Side-chain swaps in a minibinder against an FkbM family methyltransferase

The target was an FkbM family methyltransferase from Methanobrevibacter, or possibly one domain of it, with the sequence: MHYKERNKSLSKNNKKLKKKNKKLKKDLRKRKKELKLAESKANMTLREKYDNDYERFSYFCDKGQMDFYFDENFEDKLKEVTKNLDSKEKYFYKYLFLRSLFVNFIRKDTFYTEEELEIQKEFTEFRKNNIEGNNIAGFKFSGGYNLHPFIGFSLDETSLDYLKDKDIIDAGAFTGDTSLPLSKLTNANVYAFEPFDESYELLNKNINDNDIKNIVPVKKSLGNIDGTRSLYLAGQNVQGITSDADFREYDVELKVDEAKIDTFVKENNLNVGFIIVDVEGAELDLLEGAKNTIITQKPILTISIYHRMKDFAEIIPWIANLDLGYEFKILRESPWSLLSDTSVLCIPKEFKK

The starting minibinder had the sequence: MKKLIKKLAKESDDDEEFKELLKEFAKELDDDDNAFIIQINIYRYLLVKANDDKDKYEKLAKVLMKAFDKGDDEEEIEELSKELLKIAK

Predicted structure:
């Protein structure tokens, strides 16, 4: 008798819980719709002003930023990034994104994070202690360079051990400022891709001046085709070279040989442990051409995400959607800029530890 | 950021569209990703209100970065809300 009354009570409670759960699901759907409407309304207001007064508004934002902010999926794209980041990286990404909206108005020294200020101190001290004439951290160096590769790549001991016998790809090698320090991380080879004559000559000079045996210079760009590609110069500055004619203003069109990483890796039987990508707005194209290598070999990746606002929002999800267990760390390779020289370090979880 | 949004919603009597947007945003502030998106949409709305005024854009940038960087101080929230409401007009 007591069990029969308890069974009736349990059945009544179960029906009550099912009814409550159905109501909660309905309320959740309603709130999601209301939020989406509010987001759409704010975006439409800005878009109407942009469409009606483009000339006056455009000097506050470049075209790529405006196109991204008016993308109907922009909120979902940002959520796709942040869902793949831990809480520290999520905060830092949000900070950089918000700061990028103001890049044309903000004095550089106004909005540095505490971490960026510490990196500035590190860079200043490194320059003082490790640069003398043309000697940079023990390398004889000719031509332009970025300082961060001589400081390091933010790799832990496990990652460094992983790389000791792996090939490394340096996409956008420039003068060899990244390839020279990379050559010390592996007993295998660094393949340094630089398509332009002047930079390629400096790359070779810097290899030879330091008697480095494991850097292989390759006079090609890396992208999504095997063949001839048009590249575009802004004035005389080869460091700003891009394969996208709409990416920035340019004075000169050049034709270069291009390869896919997948083609190069297959033809040379490479075991790739690390890919560094700084190709001035062609980063997503390069990743497309490297997809099989990334899937099958799971290299560590460092990829510039600042050349296009699209890159800032789409590179991390592109890698995460391969479902290979990559973890992400945002790197500030120049801590004095507000967005420029930002990259993402991608390490497969299973290789990091 | 939650305190700032709630204060703005309470005090945006001059702009019913902004007030309604802030009310809808306030409902979703419990999720860190939603809070970030809401901040961006507040920023988008205020960019329109700044109406091509370079000094207002710079002021908006400074106020929003300061609010994001950290402002749980009641005096800072009070001042930030006043500056944002001036831009919203």
């Amino acid at each position: 008798m007591h069990y029969k009354e308890r069974n009736k009570s349990l059945s009544k409670n179960n029906k009550k819980l099912k009814k409550k759960n159905k109501k909660l699901k309905k309320d959740l759907r309603k709130r999601k719709k209301e939020l989406k409407l509010a987001e759409s309304k704010a975006n439409m207001t800005l878009r109407e002003k942009y469409d009606n007064d483009y000339e006056r508004f455009s000097y506050f934002c470049d075209k790529g930023q405006m196109d991204f902010y008016f993308d109907e999926n922009f909120e979902d794209k940002l959520k796709e990034v942040t869902k793949n980041l831990d809480s520290k990286e999520k905060y830092f990404y949000k900070y950089l994104f918000l700061r990028s909206l103001f890049v044309n108005f903000i004095r550089k020294d106004t909005f540095y994070t505490e971490e960026e200020l510490e990196i500035q101190k590190e860079f200043t001290e490194f320059r003082k202690n490790n640069i003398e004439g043309n000697n940079i951290a023990g390398f004889k160096f000719s031509g332009g360079y970025n300082l961060h590769p001589f400081i390091g790549f933010s790799l832990d001991e496990t990652s460094l051990d992983y790389l000791k016998d792996k090939d490394i790809i340096d996409a956008g090698a420039f003068t060899g400022d990244t390839s020279l320090p990379l050559s010390k991380l592996t007993n295998a080879n660094v393949y340094a891709f630089e398509p332009f004559d002047e930079s390629y000559e400096l790359l070779n000079k810097n290899i030879n001046d330091n008697d480095i045996k494991n850097i292989v210079p390759v006079k090609k760009s890396l992208g999504n085709i095997d063949g001839t590609r048009s590249l575009y110069l802004a004035g005389q500055n080869v460091q700003g070279i891009t394969s996208d004619a709409d990416f920035r203003e340019y004075d000169v069109e050049l034709k270069v040989d291009e390869a896919k990483i997948d083609t190069f890796v297959k033809e040379n039987n490479l075991n790739v442990g690390f890919i560094i990508v700084d190709v001035e707005g062609a980063e997503l194209d390069l990743l497309e051409g490297a997809k099989n290598t990334i899937i099958t070999q799971k290299p560590i990746l460092t990829i510039s995400i600042y050349h296009r606002m699209k890159d800032f929002a789409e590179i991390i999800p592109w890698i995460a959607n391969l479902d290979l267990g990559y973890e992400f760390k945002i790197l500030r390779e120049s801590p004095w800029s507000l967005l420029s020289d930002t990259s993402v370090l991608c390490i497969p979880k299973e290789f990091k530890k | 950021m939650k305190k700032l949004i709630k204060k703005l919603a309470k005090e945006s009597d001059d702009d019913e569209e902004f007030k309604e947007l802030l009310k809808e945003f306030a409902k979703e502030l419990d999720d860190d990703d939603n809070a970030f998106i809401i901040q961006i949409n507040i920023y988008r709305y205020l960019l329109v209100k700044a109406n091509d005024d370079k000094d207002k854009y710079e002021k908006l940038a400074k106020v929003l970065m300061k609010a994001f960087d950290k402002g749980d101080d009641e005096e800072e929230i009070e001042e930030l809300s006043k500056e944002l409401l001036k831009i919203a007009k």

No binding measurements entered this work; every structure and outcome was predicted.

The first mutant carried F36Q in helix 3 of the binder, where the phenylalanine had rested against target L78, K94, F97 and L98. The swap weakened predicted affinity for the target. No reliable bound arrangement emerged, probably because a polar amide was a poor substitute for a ring in so hydrophobic a patch. The starting design remained the running best.

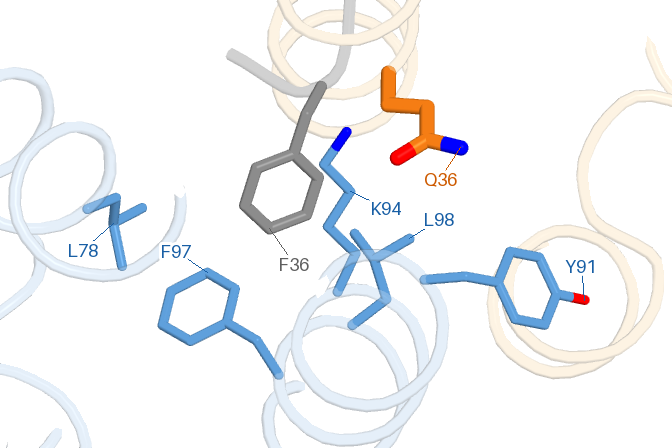
Binder swap F36Q laid onto the earlier pose, with the old side chain in gray, the new one in orange, and target L78, K94, F97 and L98 in blue. These views use one predicted model apiece and draw its polar contacts as dashes; a bond that most other predictions lack is treated as absent in the text.

The next mutant combined F25W in helix 2 with Y43M in helix 3. Binder F25 had touched target A38, and Y43 had lain against target L101 and F102. In sum, the pair was predicted to be a neutral change, and it was not kept. The binder shifted, W25 found no lasting partner, and M43 met target L98 and F102. Gains and losses may have balanced, but the two swaps could not be judged separately.

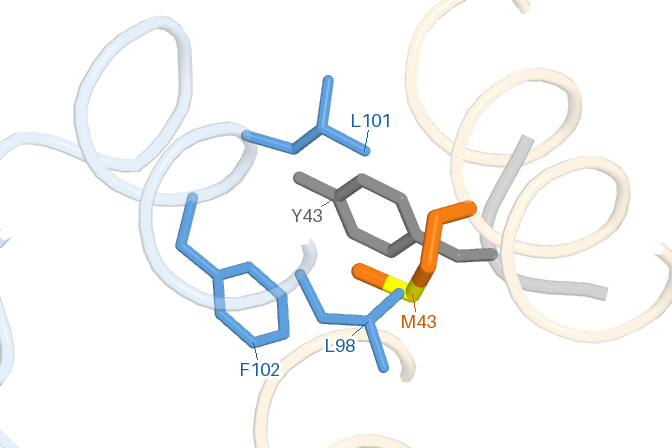
Binder swap Y43M beside target L98, L101 and F102, with the old binder laid onto the new pose.

D33L replaced a helix 3 aspartate that had formed a hydrogen bond with target T82 and a salt bridge with target K90. This mutant was expected to bind less avidly than the running best. It could not be placed on the target with confidence. Leucine, though similar in size, could form neither polar interaction, which likely explained the decline.

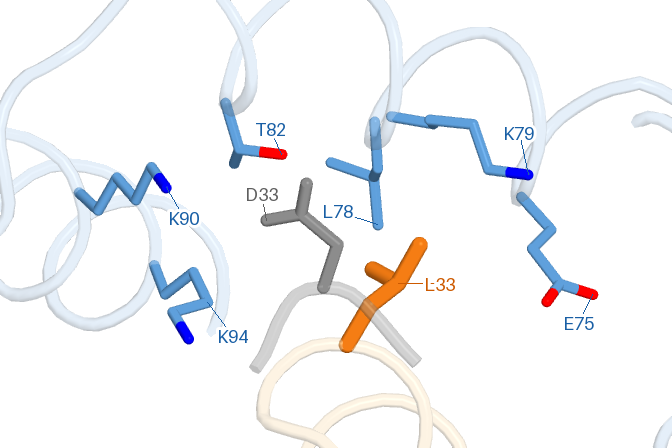
Binder swap D33L near target K79, T82, K90 and K94.

F36Y added a hydroxyl to the binder ring that sat among target L78, K94, F97 and L98. With the running best as reference, computed affinity decreased. The binding geometry was again uncertain. Taken with F36Q, this suggested that the patch disfavored polar groups, even on an aromatic ring, although crowding by the hydroxyl was also possible.

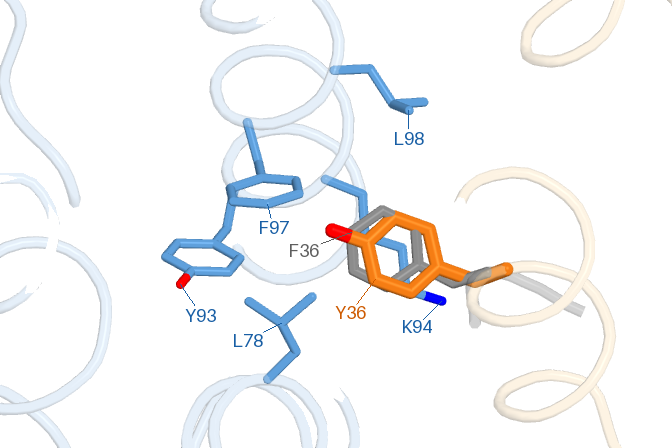
Binder swap F36Y among target L78, K94, F97 and L98.

I38F in helix 3 was tried together with F68G in helix 4. Binder I38 had no persistent partner, whereas F68 had nestled against target Y91, K94, Y95 and L98. The binder with both swaps was predicted to underperform the running best, and it yielded no dependable complex. Glycine would remove the ring's packing and could loosen the helix, but I38F may also have contributed.

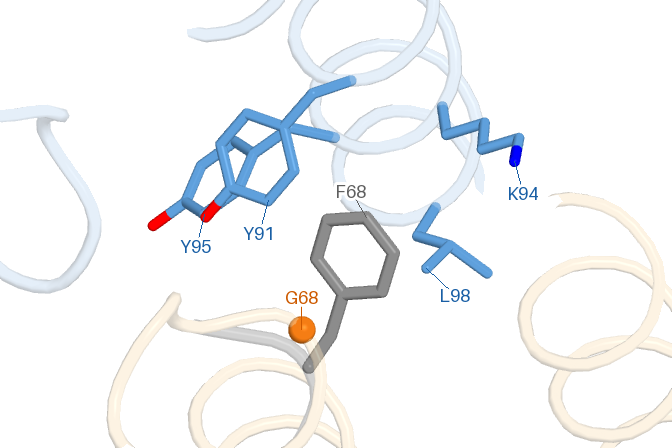
Binder swap F68G laid onto the earlier pose, beside target Y91, K94, Y95 and L98.

N51G altered the binder loop between helices 3 and 4, where the asparagine had only grazed target R56. The swap left predicted affinity essentially as it was and was not adopted. G51 made no regular contact with the target, so the original glancing touch had probably been worth little.

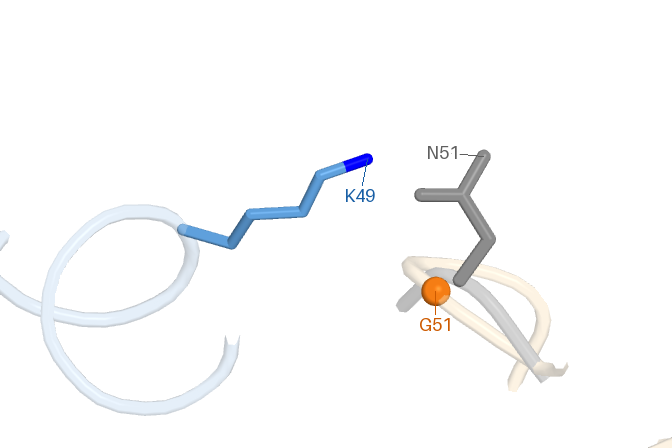
Binder swap N51G near target K49, with the old binder laid onto the new pose.

In the same loop, D52T replaced an aspartate that had leaned on target R56 and formed a salt bridge with it. The computed result amounted to a neutral change, and the starting design stayed in place. Threonine still touched R56 but lacked the charge, suggesting that the bridge had added little, as is common where water competes for both partners.

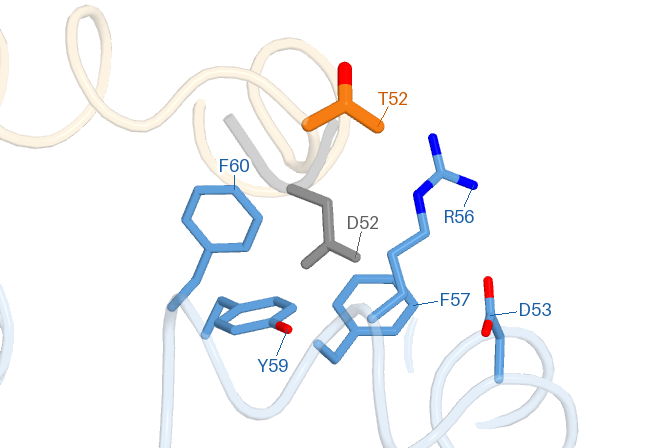
Binder swap D52T near target D53, R56 and F60.

Another mutant paired F25Y in helix 2 with Y57K in helix 4. Binder F25 had contacted target A38, and Y57 had lain against target F60 and F105. This mutant was expected to bind more avidly than the running best, and both swaps were carried forward. Y25 had no stable contact, while K57 retained F105, presumably through its hydrocarbon stem. As the binder moved, its L47 reached target F105 and its K54 exchanged target F60 for a salt bridge with target D53. The new seating may have supplied the gain, but neither swap could be credited alone.

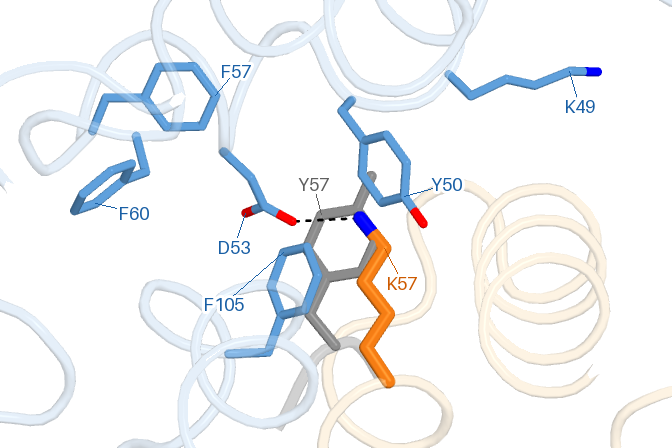
Binder swap Y57K near target D53, F60 and F105.

On this new background, D69E lengthened a helix 4 aspartate that had hydrogen bonded to target Y91 and touched target Y95. Modelled affinity increased relative to the running best, and the swap was retained. E69 both rested on Y95 and hydrogen bonded to it, so the extra methylene perhaps gave the carboxylate a more comfortable reach. The binder shifted again, and its K54 parted from target D53, suggesting that this bridge was dispensable.

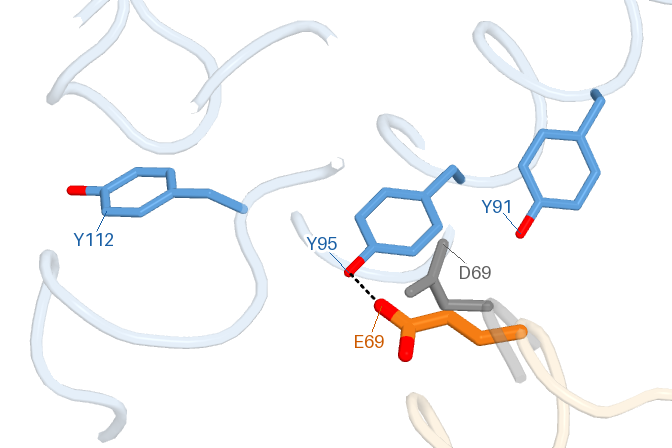
Binder swap D69E beside target Y91, Y95 and Y112.

A61S changed a helix 4 alanine that had been tucked against target F102 and F111. The binder with this swap was predicted to fall far short of the running best. Serine kept only F102, and in the altered pose binder Y43 lost target L98 while binder L47 lost target F102. A hydroxyl among aromatic rings, with no evident hydrogen bond partner, was probably costly to bury and unsettled the surrounding packing.

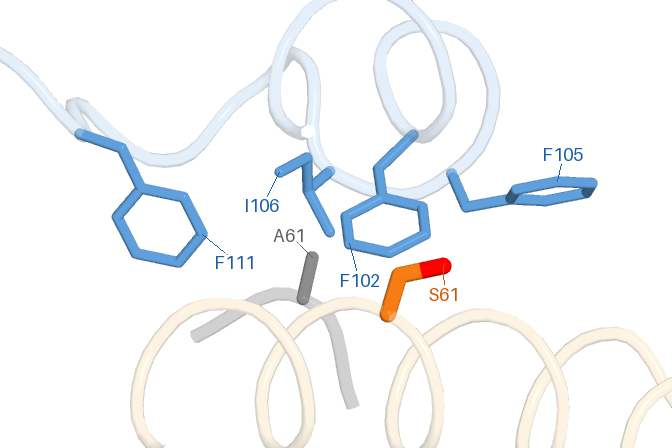
Binder swap A61S among target F102, F105, I106 and F111.

A61S was then combined with R44K in helix 3. In the running best, binder R44 had touched target L46, and A61 had met target F102 and F111. Overall, the pair was a predicted setback. K44 lay against target F70, S61 touched target F102 and I106, and binder Y43 and L47 lost the same contacts as with A61S alone. Serine could plausibly account for the decline. The drop was less severe this time, but R44K was never tested by itself.

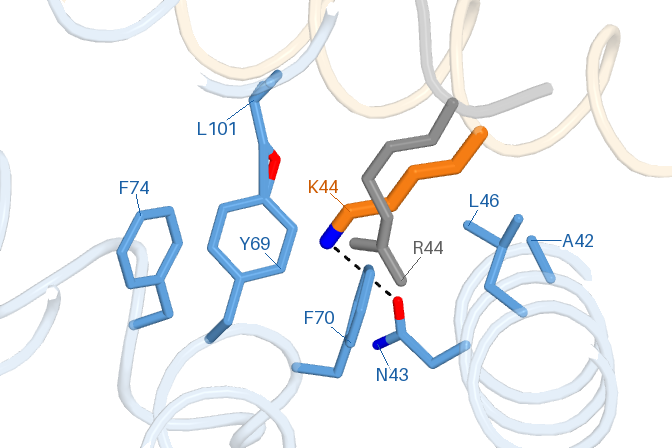
Binder swap R44K near target L46, Y69, F70 and F74.

K54E reversed the charge of a helix 4 lysine that by now had no consistent contact with the target. The swap lowered predicted affinity. E54 likewise found no partner, but the binder shifted, its Y43 left target L98, and its E58 came close to target D109. Repulsion between these two acids may have contributed, making the effect an indirect one.

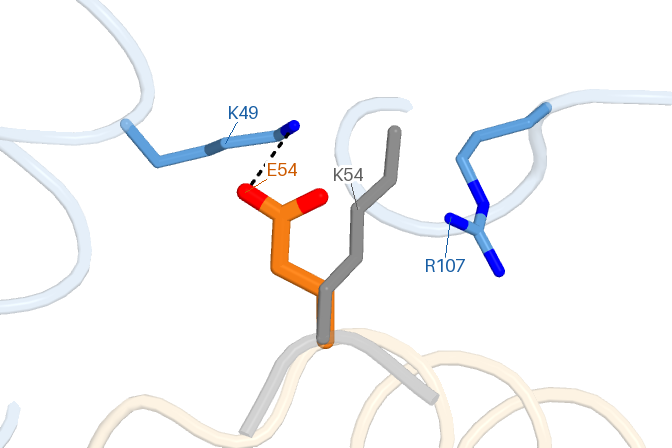
Binder swap K54E with target K49 and R107, the old binder being laid onto the new pose.

K7F replaced a lysine in helix 1 that had not engaged the target in any sustained way. The mutant was expected to bind far less avidly than the running best. F7 did not engage it either, so direct contacts did not explain the result. The binder did move, gaining hydrogen bonds to target N43 and E75 while losing some packing against target L98, F102 and F111, perhaps because its own helices had been disturbed.

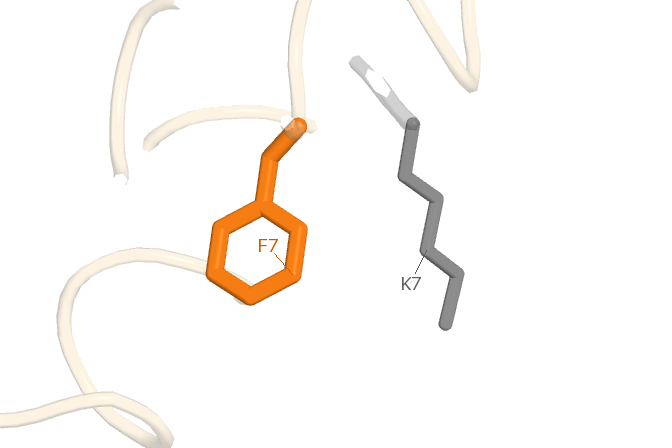
Binder swap K7F, with no target residue close enough to be drawn.

Y43L exchanged the helix 3 tyrosine that had spanned target L98, L101 and F102. Against the running best, computed affinity fell steeply. Leucine held L101 and F102 but not L98, and binder L47 slipped off target F102. New contacts elsewhere, including binder Q39 with target L98, apparently did not compensate. Since the longer methionine had been tolerated earlier, albeit alongside F25W, reach may have mattered more here than aromatic character.

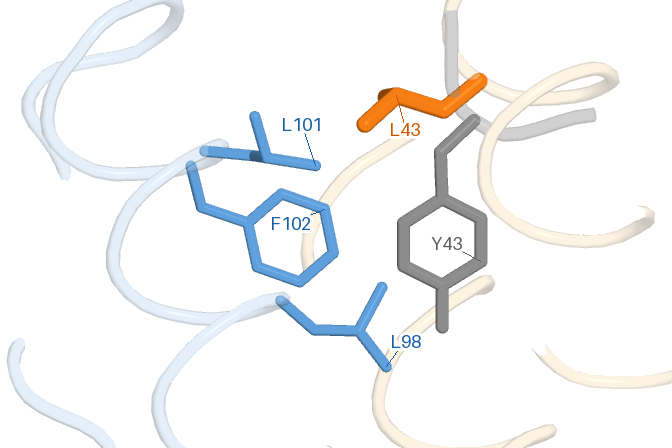
Binder swap Y43L beside target L98, L101 and F102.

K62E put an acid in place of a helix 4 lysine that had lain against target F111. The resulting binder was predicted to underperform the running best. E62 still touched F111, but the pose changed and binder A61 lost that ring. Lysine's longer hydrocarbon stem may have suited the aromatic surface better, although an effect of charge could not be excluded.

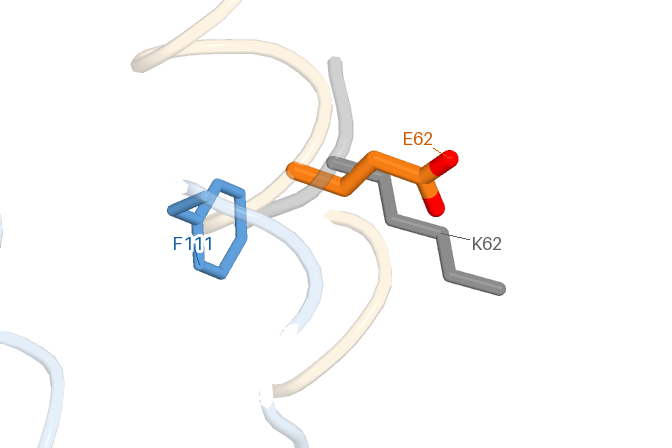
Binder swap K62E beside target F111.

N41K replaced a helix 3 asparagine that had no firm partner in the running best. The swap improved predicted affinity for the target and was kept. K41 formed a salt bridge with target E75. The longer, positively charged side chain probably reached an acid that asparagine had not held, adding an attraction without disturbing the hydrophobic packing.

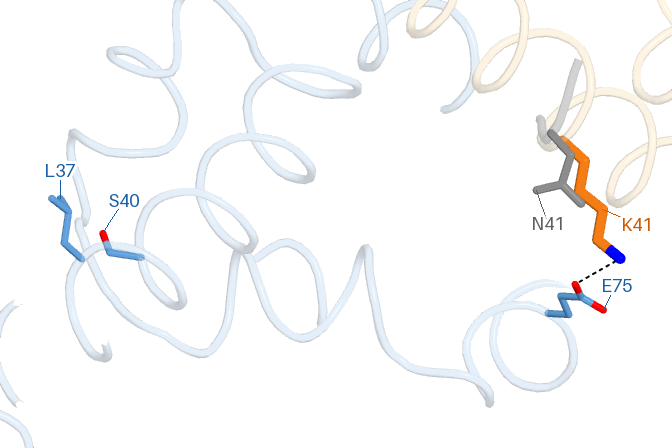
Binder swap N41K near target L37, S40 and E75.

The best design overall carried F25Y, N41K, Y57K and D69E. It was predicted to bind far better than the starting design, and its interface was modelled with confidence. Its sequence was: MKKLIKKLAKESDDDEEFKELLKEYAKELDDDDNAFIIQIKIYRYLLVKANDDKDKKEKLAKVLMKAFEKGDDEEEIEELSKELLKIAK

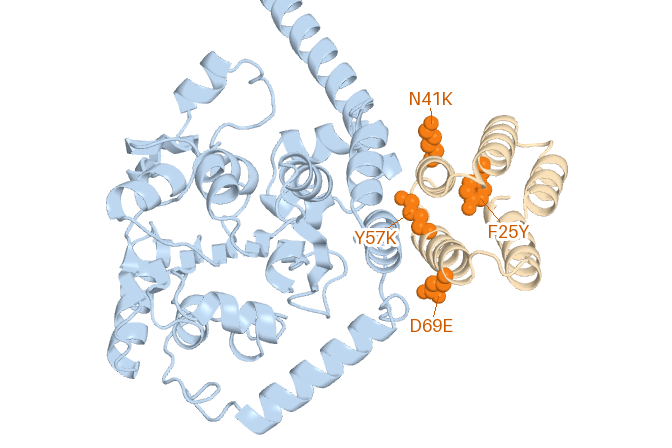
The whole final complex, with the target in pale blue, the binder in pale orange and the side chains that differ from the start as orange spheres.

Taken together, the predictions favored a binder whose helices 3 and 4 covered the target's hydrophobic surface around F97, L98, L101, F102, F105 and F111. On the binder, they favored phenylalanine at 36, a long side chain such as tyrosine at 43, a small nonpolar alanine at 61, and lysine over glutamate at 62. Binder I37, I40, L47, L64, M65 and F68 completed the hydrophobic face, although none was swapped on its own.

Around that face, the predictions favored aspartate at binder position 33 for target T82, K90 and K94, lysine at 41 for target E75, and glutamate at 69 for target Y95. Binder Y25 and K57 were supported only as a pair, and loop positions 51 and 52 tolerated the swaps tried. The predictions argued against polar groups at 36 or 61, leucine at 33 or 43, and acids at 54 or 62, and against phenylalanine at 7 even though it lay away from the interface.